The target was a BrnT family toxin from Nitrosomonas.

Target sequence: MRYEWNPDKDKANLKKHGIGFNEACQIFKNDVFTWIDNRKNYNETRKISIGSLDGEIIIVVVHTDRNGLTRIISARPAKIKERRLYNEHFKKTSEGN

Starting minibinder sequence: SNRHINLYAFRFKDFEVFIEFVSEGEYIIYLLKDDSDGVQKYEVKAKSRNEAREIAKRLIEQQ

This is the structural model for those sequences.
């Protein structure tokens, strides 16, 4: 999978949220939930993915598909309900968490 | 593990709803109420995503 992004947005996102887009795209190597972002009428289909960095930090990434690439638009830490949604499905183990 | 699961998302009343297709006839519904930190999870039998959506609405209406 190949990624792209606007460098100025990457820098702003790092300053605001402590998450660079090179790190954010790593969630796609692990378990993720993805849905279509219907919050606004965008000129393109935007998707929201929730995933884990290093098995510890759950983040939310807004992205779109462009010319066979995944364009990263923004990334932020997951809120409590988003973390619970993710953990309810992916963090259970055979030991009965 | 690297499971990539697509969800169908919509709002109904004071809930954010996510629906996961598991397999033919099997869906998972997640209900996230606006004023709560909890997530409700329901494994349901449904013939389609539209039927699962209607089930989710009924689950919310019963609360």
């Amino acid at each position: 999978m190949r990624y792209e992004w606007n460098p100025d947005k990457d820098k702003a996102n790092l300053k605001k949220h402590g998450i660079g887009f090179n790190e954010a795209c790593q969630i796609f190597k692990n378990d993720v939930f993805t849905w279509i972002d219907n919050r606004k009428n965008y000129n393109e289909t935007r998707k929201i993915s929730i995933g884990s960095l290093d098995g510890e930090i759950i983040i939310v990434v807004v992205h779109t598909d462009r010319n066979g690439l995944t364009r990263i638009i923004s990334a932020r830490p997951a809120k409590i309900k988003e973390r619970r949604l993710y953990n309810e499905h992916f963090k259970k183990t055979s030991e009965g968490n | 593990s690297n499971r990539h699961i697509n969800l169908y998302a919509f709002r109904f009343k004071d809930f954010e709803v996510f629906i996961e297709f598991v397999s033919e006839g099997e869906y998972i519904i997640y209900l996230l109420k606006d004023d709560s930190d909890g997530v409700q999870k329901y494994e349901v039998k449904a013939k389609s995503r539209n039927e699962a959506r209607e089930i989710a609405k009924r689950l919310i209406e019963q609360q």

All structures and effects on binding described here were computed, not measured.

The first design, K41R, left predicted affinity about the same and was not kept. Lys41, on the binder's fifth strand, had rested against target Glu88, whereas the arginine lay near the like charge of target Lys92, apparently at little cost.

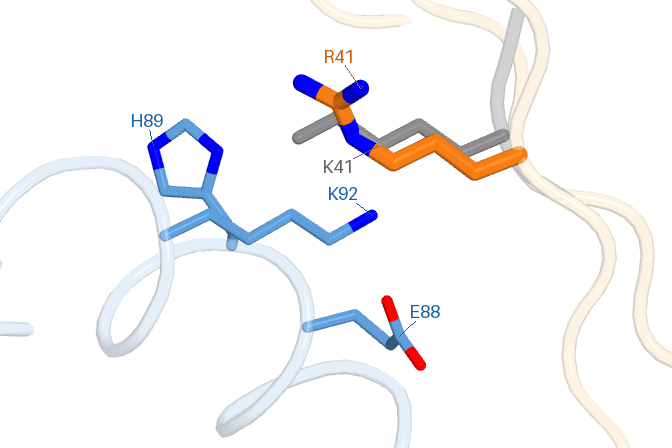
K41R beside target Glu88, His89 and Lys92, with the old side chain in gray, the new one in orange and target residues in blue. Only one of the repeated predictions is pictured each time, with dashes for its possible hydrogen bonds; some don't hold up in repeat predictions, and the text doesn't count them.

L32Q/V39Y gave a large predicted loss. On the fourth strand, Gln32 still met target Lys81 and added a hydrogen bond to its backbone. In a loop, Tyr39 retained valine's contact with target Arg84, reached Leu85 and hydrogen-bonded to Glu88. These richer contacts did not explain the loss, and neither substitution could be singled out.

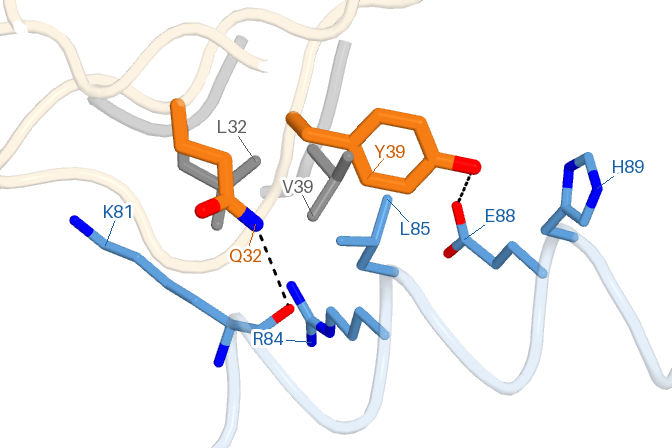
L32Q/V39Y among target Lys81, Arg84, Leu85 and Glu88.

R3G was expected to reduce affinity. Arg3, in the binder's N-terminal loop, had formed a salt bridge with target Asp31 and leaned against Phe90. Glycine preserved the position's backbone hydrogen bonds but gave up those side-chain contacts, which probably mattered. Binder Asn2 also lost its backbone bond to Asp31.

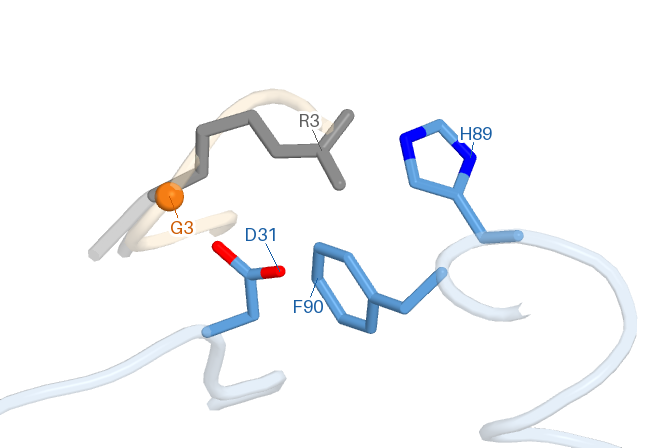
R3G with target Asp31, His89 and Phe90.

With H4Q/L7V, the predicted loss was large. In the parent, His4 on the first strand hydrogen-bonded to the target backbone at Phe28 and Asn30 and touched Phe28 and Val32, while loop residue Leu7 nestled against target Phe33 and Trp35. The new binder could not be placed reliably, so its contacts and each substitution's share remained unknown.

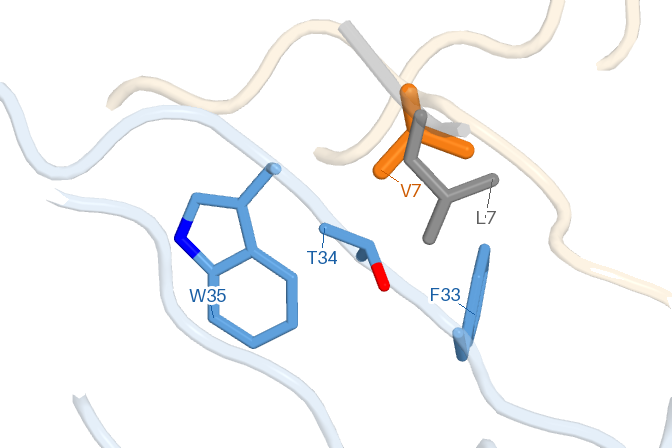
The L7V substitution with target Phe33, Thr34 and Trp35.

E20M brought a predicted gain and became the parent. Glu20, on the third strand, had only grazed target Phe33 and His89, but methionine settled against His89. A flexible, nonpolar side chain plausibly suited these rings better than a carboxylate, which is costly to shield from water. Elsewhere, binder Lys41 gained a salt bridge to target Glu88.

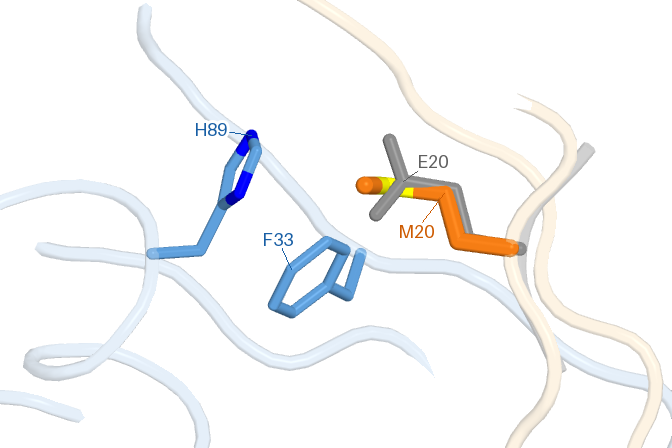
E20M beside target Phe33 and His89.

A9G/D37Q produced a predicted loss against this new parent. Ala9, on the second strand, had touched target Trp35; glycine lost that contact and merely brushed Asn38. Loop residue Gln37 behaved like the aspartate, contacting target Ile80 and bonding through its backbone to Arg84. The missing methyl was a plausible cause, but it was not isolated, and the salt bridge from binder Lys41 vanished too.

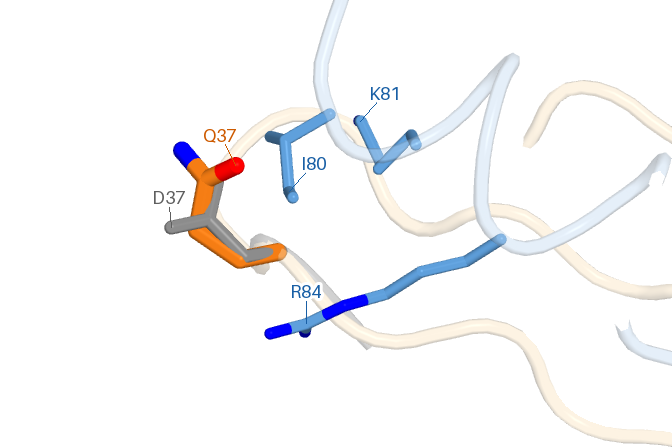
The D37Q substitution with target Ile80, Lys81 and Arg84.

I5K was expected to reduce affinity sharply. Ile5, on the first strand, paired its backbone with target Val32 and Thr34 and set its side chain among Phe33, His89 and Phe90. Lysine kept all but the His89 contact, so the likely penalty was placing a charge in an aromatic patch.

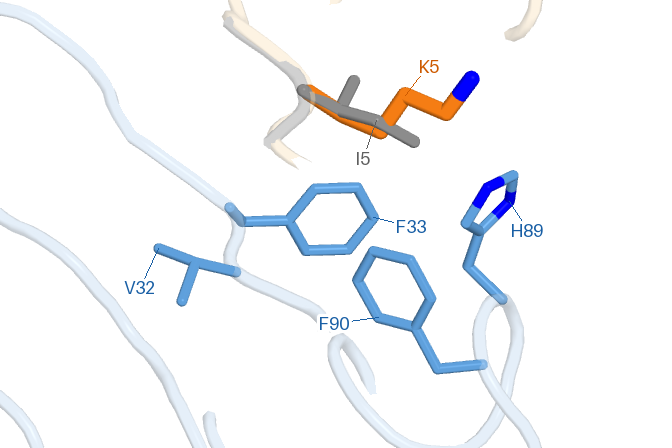
I5K among target Val32, Phe33, His89 and Phe90.

A large predicted loss followed L7N/K41F, and the model found no dependable arrangement of the complex. Asparagine would be a poor replacement for leucine against target Phe33 and Trp35, and phenylalanine could not maintain the salt bridge to target Glu88. Either might have contributed.

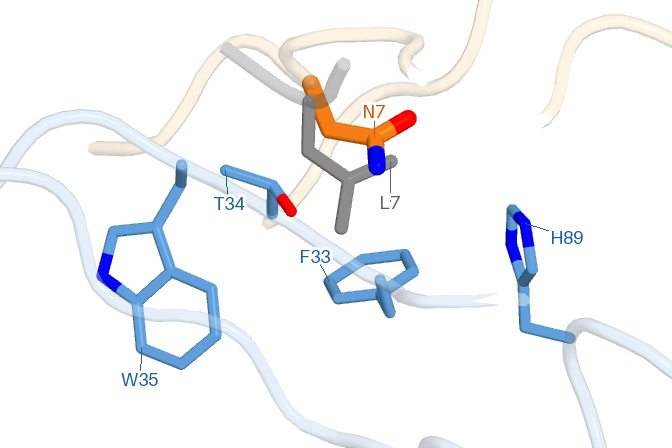
The L7N substitution with target Phe33, Thr34, Trp35 and His89.

I5L/N6R came out as a predicted loss. Leu5 had the same backbone pairing and aromatic neighbours as isoleucine, and Arg6, next along the strand, only skimmed target Thr34, as asparagine had. The contacts offered no explanation, although isoleucine's β-branched shape may have fitted the strand better.

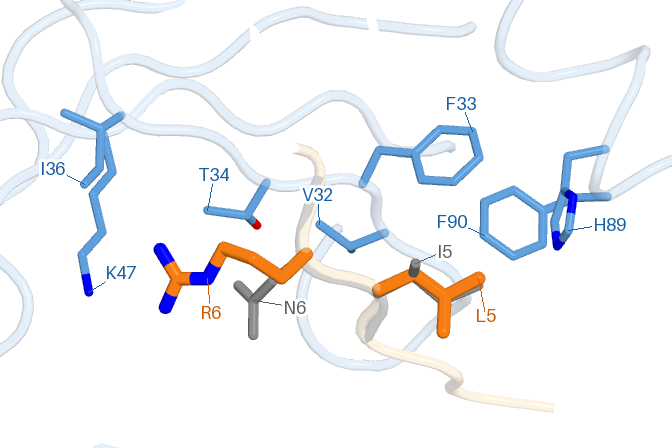
I5L/N6R near target Phe33, Thr34, Lys47, His89 and Phe90.

For R3G/M20Q, affinity was expected to fall steeply. Gln20 gave up methionine's close contact with target His89, and binder Lys41 lost its salt bridge. In this parent's model, Arg3 showed only a backbone bond to target Val32, which glycine kept while adding one to Asp31. Still, R3G alone had been unfavourable, so both substitutions may have hurt.

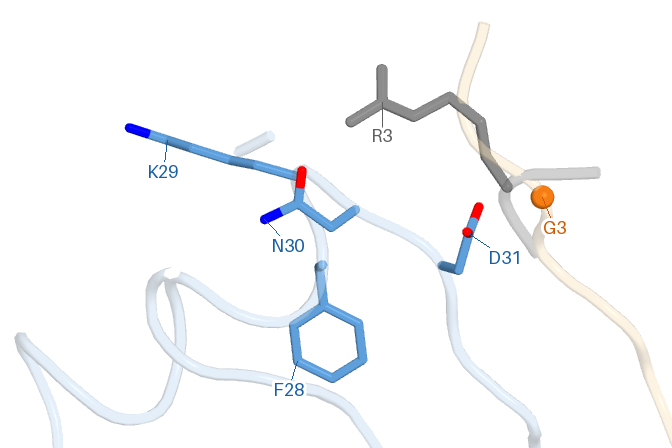
The R3G substitution with target Phe28, Lys29, Asn30 and Asp31.

Y30F/K41R was expected to enhance affinity, and both substitutions were carried forward. Tyr30, on the fourth strand, had touched target Leu85 and Glu88 and hydrogen-bonded to His89; phenylalanine lay against Leu85 and His89. Binder Arg41 stayed beside Glu88 without the salt bridge. Since K41R had been neutral in an earlier parent, the likelier source of the gain was a ring without its hydroxyl on this largely nonpolar helix surface.

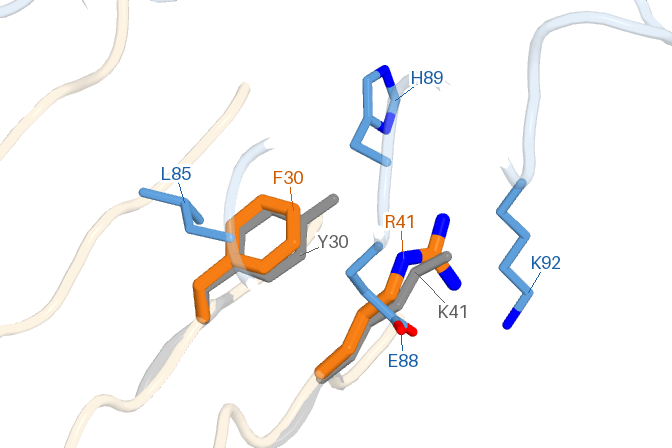
Y30F/K41R along target Leu85, Glu88, His89 and Lys92.

L7V on its own caused a large predicted loss. Valine still touched target Phe33 and Trp35 and kept the backbone bond to Thr34, while binder His4 gained contact with target Val32. The partners alone did not account for the result; perhaps the shorter side chain filled the space by the rings less well. This substitution could have been enough to explain the earlier H4Q/L7V result.

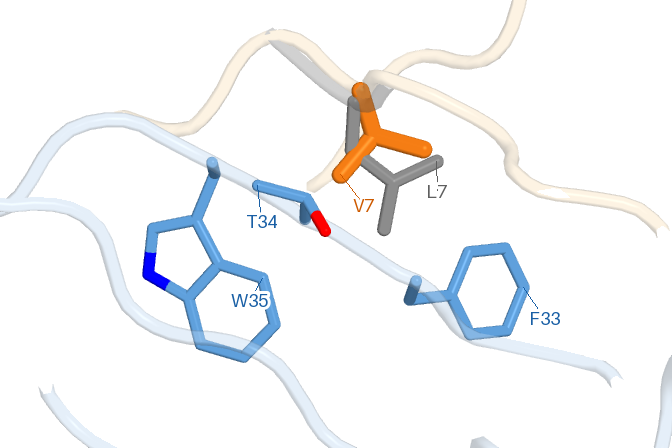
L7V beside target Phe33, Thr34 and Trp35.

S1G/F30Y led to a predicted loss. At the N-terminus, glycine gave up serine's hydrogen bond to target Asp31, and binder Asn2 lost contact with target Asn30. The restored Tyr30 touched target Leu85 but no longer His89. This fitted a preference for phenylalanine, though the two effects could not be separated.

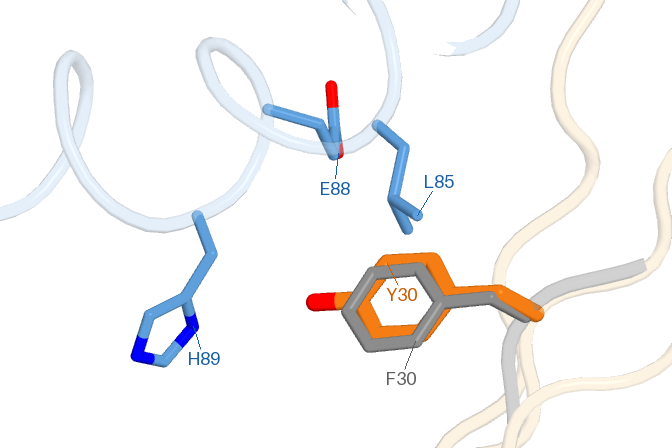
The F30Y substitution with target Leu85, Glu88 and His89.

N6E/N50D yielded a predicted gain and became the parent. Glu6 lightly approached target Lys47 as well as Thr34, suggesting a loose charge attraction, though no salt bridge formed. Position 50, on the binder's helix, had no persistent target contact before or after. Binder Ser1 gained a backbone bond with target Asp31 and His4 gained contact with target Val32, while binder Asp34 lost its backbone bond to target Lys81. Neither substitution could be credited alone.

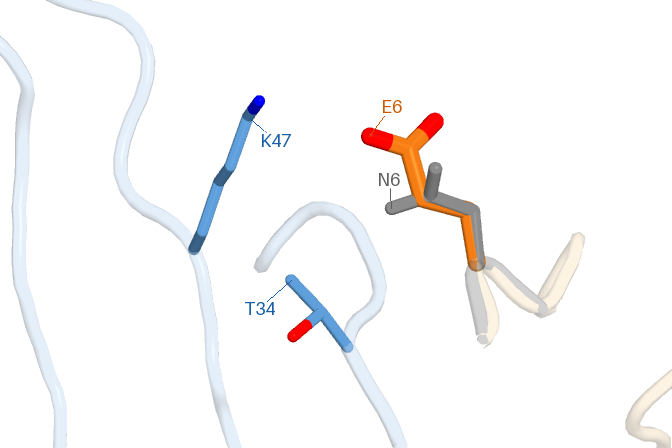
The N6E substitution with target Thr34 and Lys47.

L32F was expected to reduce affinity. Phenylalanine kept leucine's contact with target Lys81 and also reached Leu85, so no lost contact explained the outcome. The bulkier, stiffer ring may simply have fitted less comfortably against the helix.

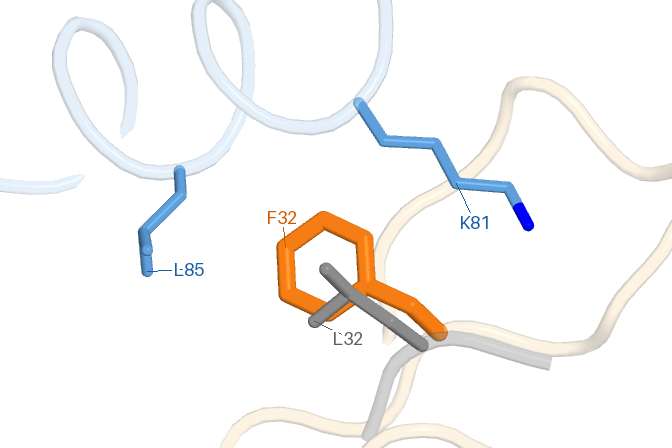
L32F beside target Lys81 and Leu85.

A9Y/D34S made no appreciable difference to predicted affinity, and the parent stood. Tyr9 stayed against target Trp35 and added a backbone hydrogen bond to Asn38. In a binder loop, Ser34 bonded through its backbone to target Lys81, which the aspartate had scarcely reached. The extra bonds apparently brought no net benefit.

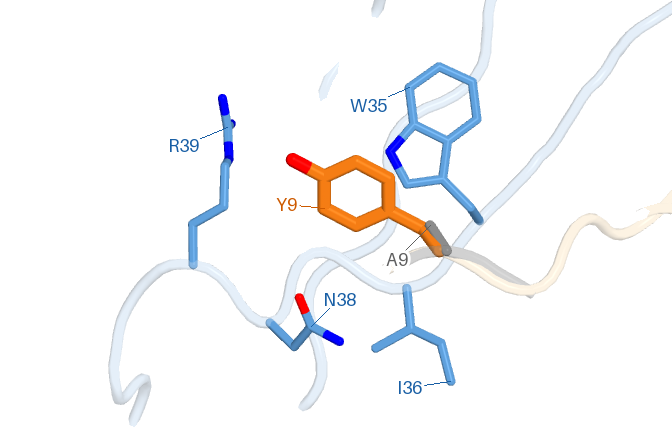
The A9Y substitution with target Trp35, Ile36, Asn38 and Arg39.

The best design overall carried N6E/E20M/Y30F/K41R/N50D, with a confidently modelled interface and a large predicted gain over the start.

Final sequence: SNRHIELYAFRFKDFEVFIMFVSEGEYIIFLLKDDSDGVQRYEVKAKSRDEAREIAKRLIEQQ

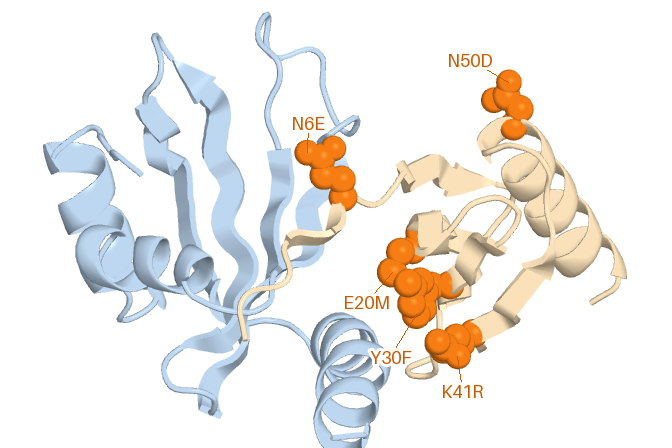
The whole final complex, with the target in pale blue, the binder in pale orange and side chains that differ from the start as orange spheres.

Taken together, the predictions favoured a binder whose N-terminal segment paired its backbone with target Val32 and Thr34 and covered the nearby aromatic rings with well-fitted aliphatic side chains. Binder Ile5, against target Phe33 and Phe90, and binder Leu7, against Phe33 and Trp35, were the clearest requirements. Beside them, the favoured designs kept Ser1 and Arg3 as polar partners for target Asp31, and His4 bonded to the target backbone.

Against the target's helical surface, the predictions preferred nonpolar binder residues: Met20 at His89, Phe30 at Leu85 and Leu32 alongside Lys81. Acidic residues at binder positions 6 and 50 were favoured as a pair. Position 41 accepted lysine or arginine, and position 9 appeared to accept alanine or tyrosine against target Trp35. The things to avoid were a positive charge at 5, a shorter side chain at 7, glycine at 3, a polar residue at 20 and phenylalanine at 32. Extra contacts and hydrogen bonds were not in themselves a reliable guide to predicted affinity.